The target was a DUF5666 domain-containing protein from Limisphaerales: MAATAIMLGATMVQGAAAPSQNTVPPPAAKTSKRNPPFVGVVQKVDITKGTLTLNGKDGGRVFYVTSESRITKNGQPAKLTDAKVGEEAAGTFKDEDGKRYAVTLRLGPKPEPNPATK

The starting binder was a 117-residue nanobody: QVQLQESGGGLVQPGGSLRLSCAASGSGLSLLVMGWYRQAPGKQRELVAAILSGGTTSYADSVKGRFTISRDNAKNTVYLQMNSLKPEDTAVYYCTAVDEETGRLYWGQGTQVTVSS

Backbone model:
Amino acid sequence: MAATAIMLGATMVQGAAAPSQNTVPPPAAKTSKRNPPFVGVVQKVDITKGTLTLNGKDGGRVFYVTSESRITKNGQPAKLTDAKVGEEAAGTFKDEDGKRYAVTLRLGPKPEPNPATK
Amino acid sequence: QVQLQESGGGLVQPGGSLRLSCAASGSGLSLLVMGWYRQAPGKQRELVAAILSGGTTSYADSVKGRFTISRDNAKNTVYLQMNSLKPEDTAVYYCTAVDEETGRLYWGQGTQVTVSS
């Protein structure tokens, strides 16, 4: 078995040293196991069962919200009782025993860094 | 893409009424949710009211009993009837819509409501 490596002269792309911006590129896509994300619109809130139902097939996607769930609204700590039907909700969850448990939960749209700066 | 255009804002005295309208346009519209947010100076946007395509409604506690949301699905238009207006209702009111297929949330340009003597 003859392995032939053909090495063309490596033309190194020199960075023109044009730091055109302050933005940091997003990190490389992560392939490690971690809590999968979710996003949707609140269809139902059940305070007694501690659940949030987002849009989806077959009556929606049910997420259990517990005292360990990190809930925010407008960038501030919040409770499940702050959820409103018709509002966006997003976060991360884990599956345990066939149930989805919210690990993080943002109620409403992403907060603006400087509200009403327009 | 979905384009939203609000109308009906303005200046009104406390205790007065206004009716906001918002028409959605775009190809192939199927809107799961239409609604209204508002933003007062220096504050975050807050949900005022939402109505799902099936007619289910949701209101902020501060507007219950005073505001009524409705929609005309054939015209892809949502309305907000605002009665018994208070100075604290002063804000820019934004129409919102959620596309049924993608779940994407769209925002209008906003209409100013000012409640002042």
């Amino acid at each position: 078995m003859a392995a032939t490596a053909i090495m063309l002269g490596a033309t190194m792309v020199q960075g023109a040293a044009a730091p055109s911006q302050n933005t940091v590129p997003p990190p490389a896509a992560k392939t490690s196991k971690r809590n999968p994300p979710f996003v949707g619109v609140v269809q139902k809130v059940d305070i007694t069962k501690g659940t949030l139902t987002l849009n989806g097939k077959d009556g929606g996607r049910v997420f259990y919200v517990t005292s360990e769930s990190r809930i925010t609204k407008n960038g501030q700590p919040a409770k499940l009782t702050d959820a409103k039907v018709g509002e966006e909700a997003a976060g991360t969850f884990k599956d345990e025993d066939g149930k989805r448990y919210a690990v993080t939960l943002r109620l409403g749209p992403k907060p603006e860094p400087n509200p009403a700066t327009k | 893409q979905v384009q939203l255009q609000e109308s009906g804002g303005g200046l009104v005295q406390p205790g007065g009424s206004l009716r906001l309208s918002c028409a959605a346009s775009g190809s192939g519209l199927s809107l799961l949710v239409m609604g209204w947010y508002r933003q007062a100076p220096g504050k975050q946007r807050e949900l005022v009211a939402a109505i799902l395509s099936g007619g289910t409604t949701s209101y902020a506690d501060s507007v219950k009993g005073r505001f009524t949301i409705s929609r005309d699905n054939a015209k892809n238009t949502v309305y907000l009837q605002m009665n018994s207006l208070k100075p604290e209702d002063t804000a820019v009111y934004y129409c919102t819509a959620v596309d049924e297929e993608t779940g994407r949330l769209y925002w209008g340009q906003g209409t100013q409501v000012t409640v002042s003597s």

All structures and binding effects described here were computed, and none was measured. Residues are numbered sequentially along each chain rather than by an antibody scheme.

The site had three parts. The target's Lys84–Glu87 segment met the binder's second complementarity-determining region (CDR2) and nearby framework. Target Val41, on a strand, and Asn55, in a loop, formed a patch covered by CDR1 and CDR3. A proline-rich target stretch, Pro109–Pro115, lay against binder framework residues Tyr37, Gln39, Gln44, Arg45 and Trp107.

## Variant 1: T56I+S58A

The T56I+S58A variant was predicted to bind far worse than the starting design. In CDR2, Ser58 had rested against target Val85 and hydrogen-bonded to its backbone, while Thr56 only grazed it. The variant could not be placed reliably on the target. Loss of the serine hydroxyl is a plausible cause, although neither mutation was tested alone.

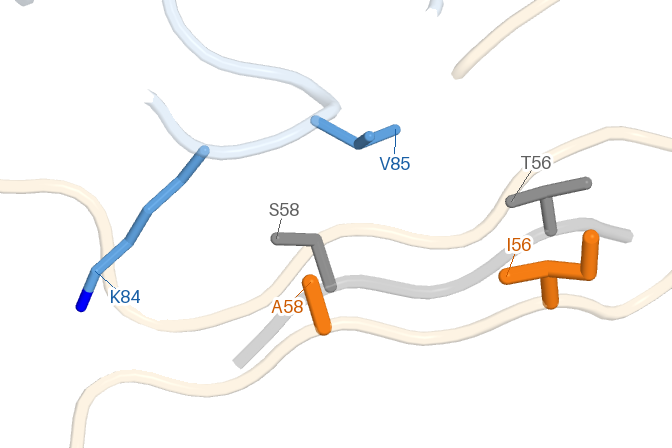
S58A and T56I near target Lys84 and Val85, with old side chains in gray, new ones in orange and target residues in blue. Only one of the repeated predictions is pictured each time, with dashes for its possible hydrogen bonds; a bond that most other predictions lack is treated as absent in the text.

## Variant 2: A50N

Relative to the starting design, A50N made the nanobody a better predicted binder. Ala50 in CDR2 had simply touched target Gly86, whereas asparagine also hydrogen-bonded to its backbone. Glycine leaves its backbone accessible, which probably suited a small amide. As the pose shifted, binder Leu32 reached target Val41 and binder Tyr37 bonded to target Glu87, though binder Arg45 lost its salt bridge to target Glu112. This variant became the current lead.

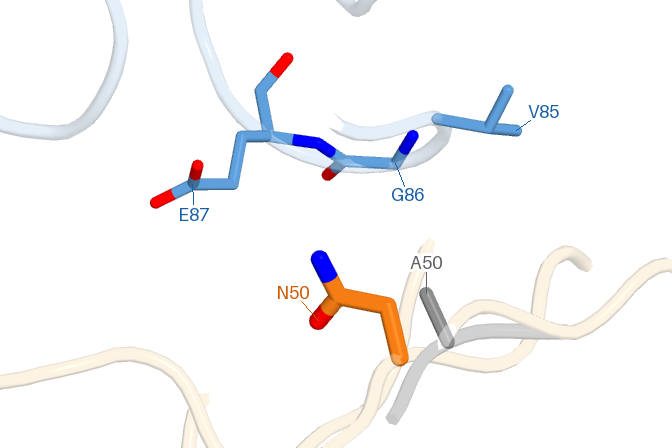
A50N beside target Val85, Gly86 and Glu87.

## Variant 3: L32N

In the L32N variant, predicted recognition of the target was far poorer than in the current lead. Leu32 in CDR1 had spanned target Val41 and Asn55, and with asparagine no dependable pose emerged. The two side chains are broadly similar in shape, suggesting that leucine's nonpolar surface mattered.

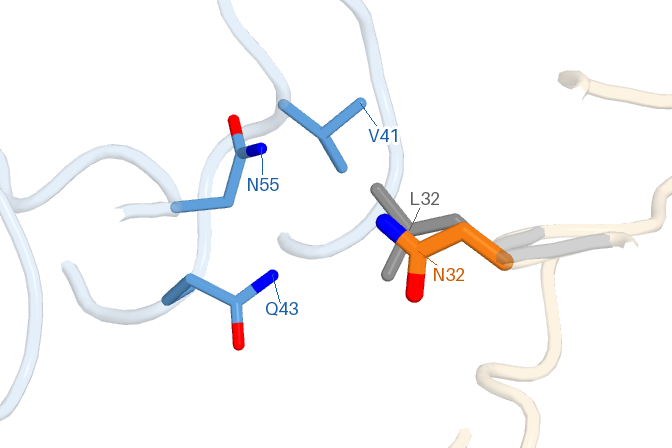
L32N laid onto the earlier pose, near target Val41, Gln43 and Asn55.

## Variant 4: L32M+N50Y+L52V+L105N

Modelled engagement of the target by the L32M+N50Y+L52V+L105N variant fell sharply below that of the current lead. All four binder residues had made contacts: Leu32 with target Val41 and Asn55, Asn50 with Gly86, Leu52 with Val85, and Leu105 with Pro109. No convincing complex was found, and the loss could not be assigned to any one mutation.

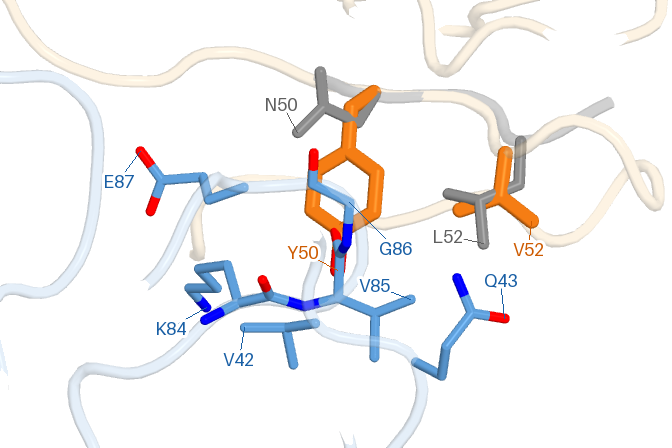
N50Y and L52V laid onto the earlier pose, near target Gln43 and Lys84–Glu87.

## Variant 5: V33W+N50K

The binder carrying V33W+N50K greatly underperformed the current lead in predicted binding. Its Val33 and Asn50 had both sat against target Gly86, with Val33 also touching target Val41. The variant had no reliable pose, perhaps because two much larger side chains could not fit so near the target backbone.

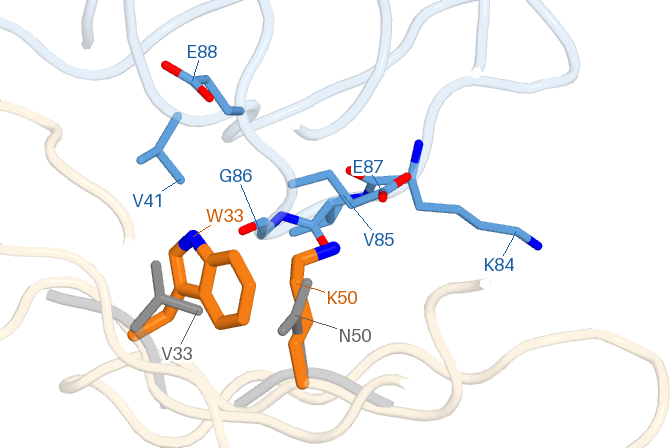
N50K and V33W laid onto the earlier pose, near target Val41 and Lys84–Glu88.

## Variant 6: E100S+E101D

The E100S+E101D variant was predicted to bind better than the current lead. Neither CDR3 position held a lasting target contact before or after. The pose shifted, restoring the salt bridge from binder Arg45 to target Glu112 while separating binder Val33 from target Val41. The benefit may have come indirectly, from loop shape or reduced negative charge. Both mutations joined A50N in the current lead.

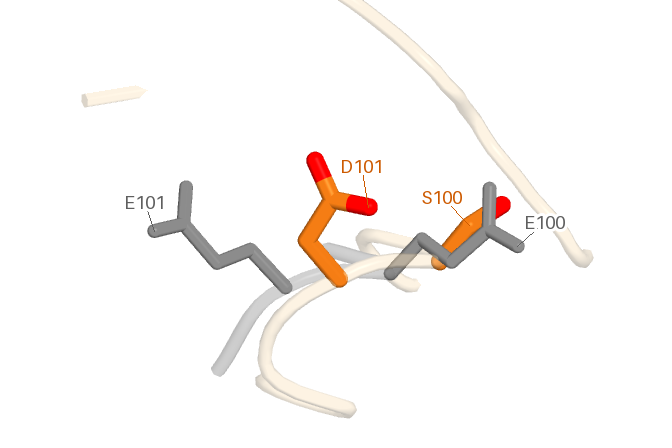
E100S and E101D, with no target residue close enough to be drawn.

## Variant 7: G54D+D99P+T102S+G103N

Relative to the current lead, G54D+D99P+T102S+G103N gave a better predicted binder. None of the replaced residues had steadily engaged the target. Afterwards only Asn103 in CDR3 did, hydrogen-bonding to target Asn55 and the backbone of target Val39. These bonds offer the simplest explanation, but Pro99 may also have stiffened the binder loop, and the contributions were not separated. All four mutations were carried forward.

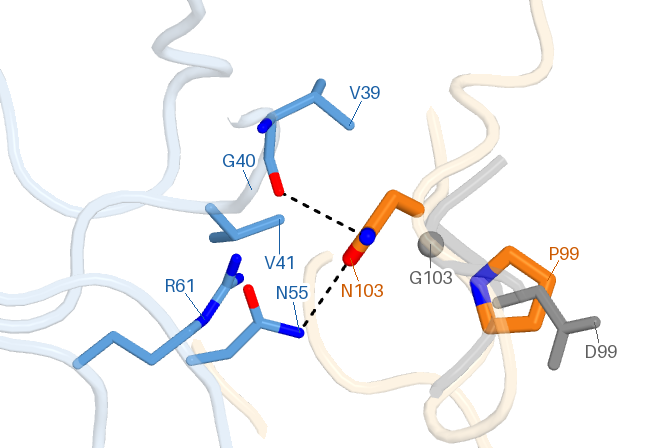
G103N and D99P with target Val39–Val41, Asn55 and Arg61.

## Variant 8: L32T+L52A+S58E+Y59K

In the L32T+L52A+S58E+Y59K variant, computed recognition was far poorer than in the current lead. The shorter binder residues Thr32 and Ala52 lost the packing that the leucines had provided. Binder Glu58 lacked serine's hydrogen bond to target Val85, and the backbone at binder position 59 no longer bonded to target Lys84. The pose moved, also breaking the bond from binder Asn50 to target Gly86.

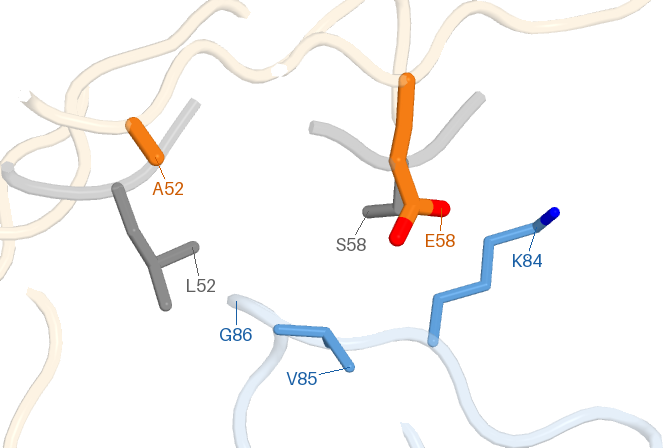
S58E and L52A beside target Lys84, Val85 and Gly86.

## Variant 9: L52G+S58R+Y59R+N103D

Predicted engagement by the L52G+S58R+Y59R+N103D variant waned greatly relative to the current lead. The replaced residues had held target Val85, Lys84, Val39 and Asn55, and no trustworthy pose remained. Lost leucine packing, two arginines near the positive target Lys84, and an aspartate side chain unable to donate hydrogen bonds could each have contributed.

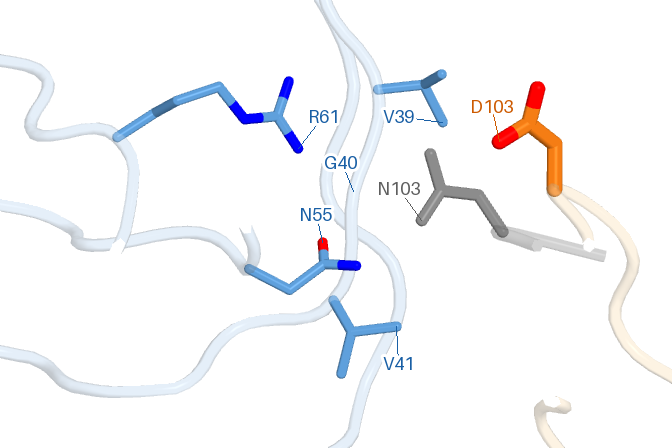
N103D laid onto the earlier pose, near target Val39, Asn55 and Arg61.

## Variant 10: L29I+L32N

The binder carrying L29I+L32N fell far short of the current lead in predicted binding. Binder position 29 made no persistent contact in either form, while Asn32 lost target Val41 and only brushed Asn55. In the shifted pose, binder Asn103 also lost its bond to Asn55. Given variant 3, L32N was the likelier cause.

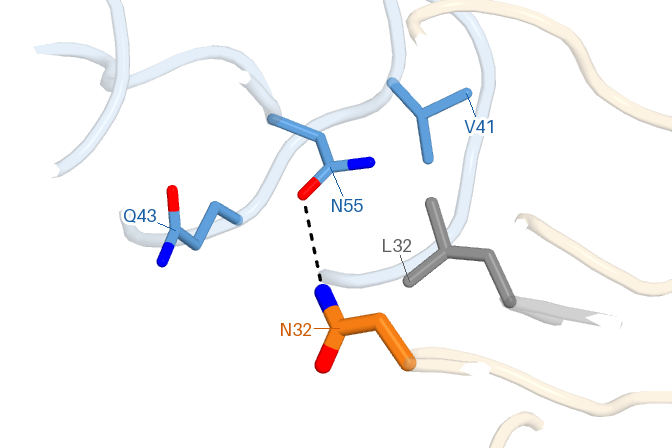
L32N near target Val41, Gln43 and Asn55.

## Variant 11: V33I+N50A

The V33I+N50A variant was predicted to bind about as well as the current lead. Binder Ala50 gave up the hydrogen bond to target Gly86, and the pose shifted so that binder Leu32 and Ile33 met target Gln43. Binder Tyr37 exchanged its bond to target Glu87 for bonds to the backbone of Gly86 and Glu88, which may have compensated. Neither mutation was kept.

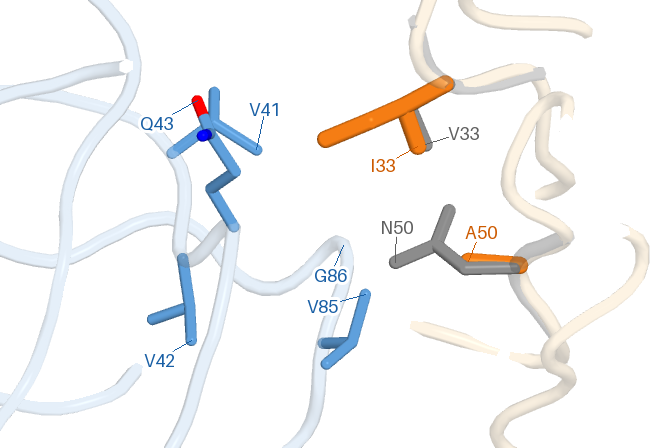
V33I and N50A, with the old binder laid onto the new pose, near target Gln43, Val85 and Gly86.

## Variant 12: V33I

Relative to the current lead, V33I alone made a far poorer predicted binder. Like valine, isoleucine touched target Gly86, but binder Leu32 lost target Val41 and binder Ser58 lost its hold on target Val85. Comparison with variant 11 suggests that binder positions 33 and 50 shared limited space, with the extra carbon tolerated beside alanine but not beside asparagine.

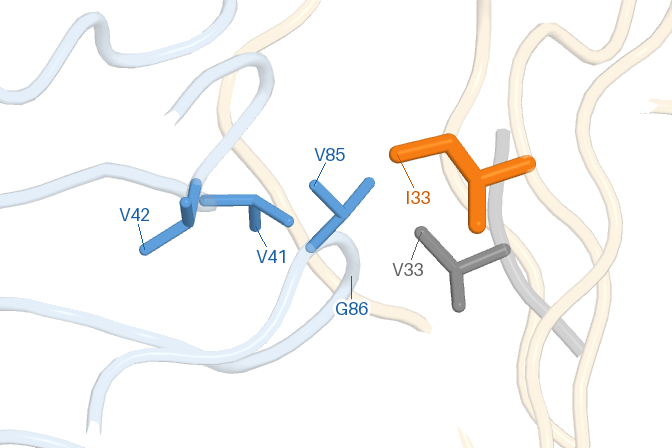
V33I with target Val41, Val42, Val85 and Gly86.

## Variant 13: N50A+L52F+S58N+D101E

In the N50A+L52F+S58N+D101E variant, modelled recognition was far poorer than in the current lead. Binder Phe52 reached beyond target Val85 to Gln43 and Gly86, binder Asn58 kept serine's contacts, and position 101 remained uninvolved. However, the hydrogen bonds from binder positions 50 and 37 to target Gly86 and Glu87 disappeared, and binder Leu32 left target Val41. Broader aromatic contact apparently did not offset these losses.

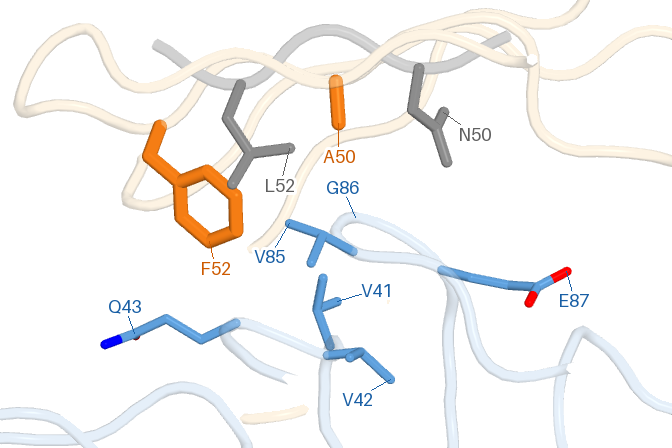
L52F and N50A near target Val41–Gln43 and Val85–Glu87.

## Variant 14: L52T

Predicted engagement by the L52T variant dropped far below that of the current lead. Leu52 in CDR2 had nestled against target Val85, which the shorter, more polar threonine scarcely reached. Binder Ser58 also lost Val85 and binder Leu32 lost target Val41, although binder Asn50 gained a bond to the Val85 backbone. Leucine's packing therefore seemed to support neighbouring contacts.

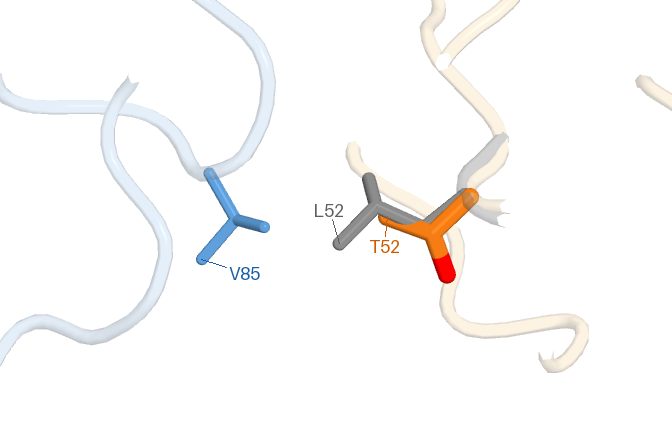
L52T beside target Val85, with the old binder laid onto the new pose.

## Variant 15: N50A+D54G+S58N+N103G

The binder carrying N50A+D54G+S58N+N103G greatly underperformed the current lead in computed binding. Its Ala50 and Gly103 lacked the amides that had bonded to target Gly86, Val39 and Asn55. Binder Asn58 still bonded to target Val85, and position 54 had no steady contact either way. Target Lys84 also lost its links to binder Tyr59 and Asp61, so the decline probably reflected several polar losses together.

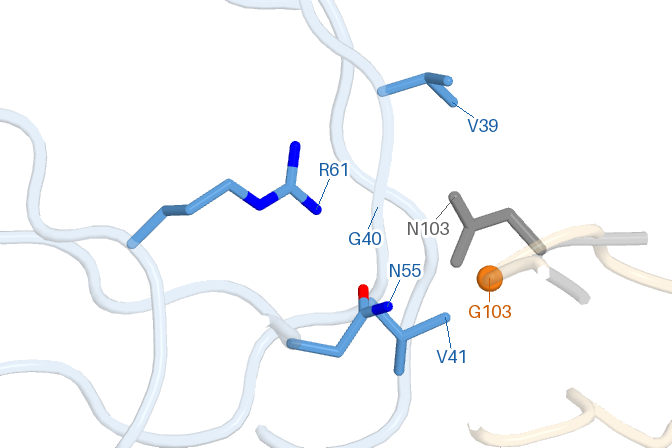
N103G with target Val39–Val41, Asn55 and Arg61.

## Variant 16: L32N

The L32N variant of the current lead was predicted to bind far worse. Asparagine kept neither of leucine's contacts with target Val41 and Asn55. In CDR3, Asn103 lost its bond to target Asn55 and Leu105 left target Pro109, suggesting that Leu32 also helped to seat that loop.

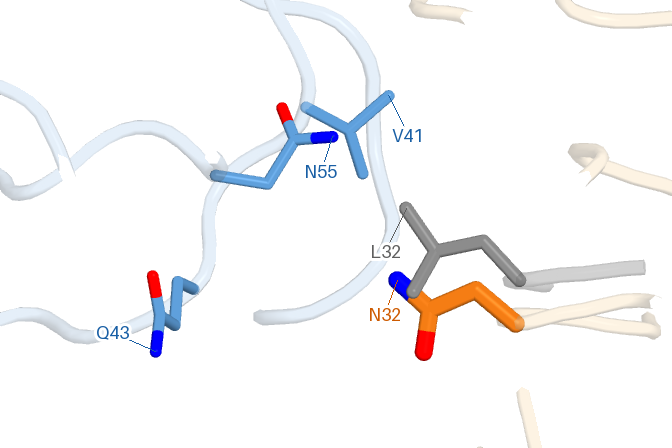
L32N alongside target Val41, Gln43 and Asn55.

## The resulting design

The best design was variant 7, carrying A50N+G54D+D99P+E100S+E101D+T102S+G103N: QVQLQESGGGLVQPGGSLRLSCAASGSGLSLLVMGWYRQAPGKQRELVANILSDGTTSYADSVKGRFTISRDNAKNTVYLQMNSLKPEDTAVYYCTAVPSDSNRLYWGQGTQVTVSS

It was predicted to bind far better than the starting nanobody, with moderate confidence in the modelled interface.

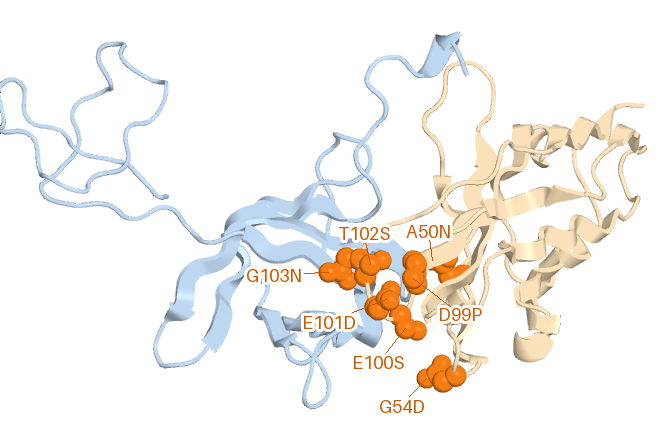
The whole final complex, with the target in pale blue, the binder in pale orange and side chains that differ from the start as orange spheres.

## What the target wants

The predictions favored leucine at binder position 32, against target Val41 and Asn55, and at 52, against target Val85. Around these they favored small polar side chains that bonded to the target backbone: Asn50 to Gly86, Ser58 to Val85 and Asn103 to Val39, though positions 58 and 103 were changed only in combination. The framework contacts with target Lys84, Glu87, Pro109 and Glu112 completed the interface but were never tested by mutation.

The predictions disfavored shorter, polar replacements for either leucine, and added bulk at binder positions 33 and 50. Valine suited position 33 beside Asn50, while isoleucine was tolerated only with Ala50, so these two positions are best chosen together.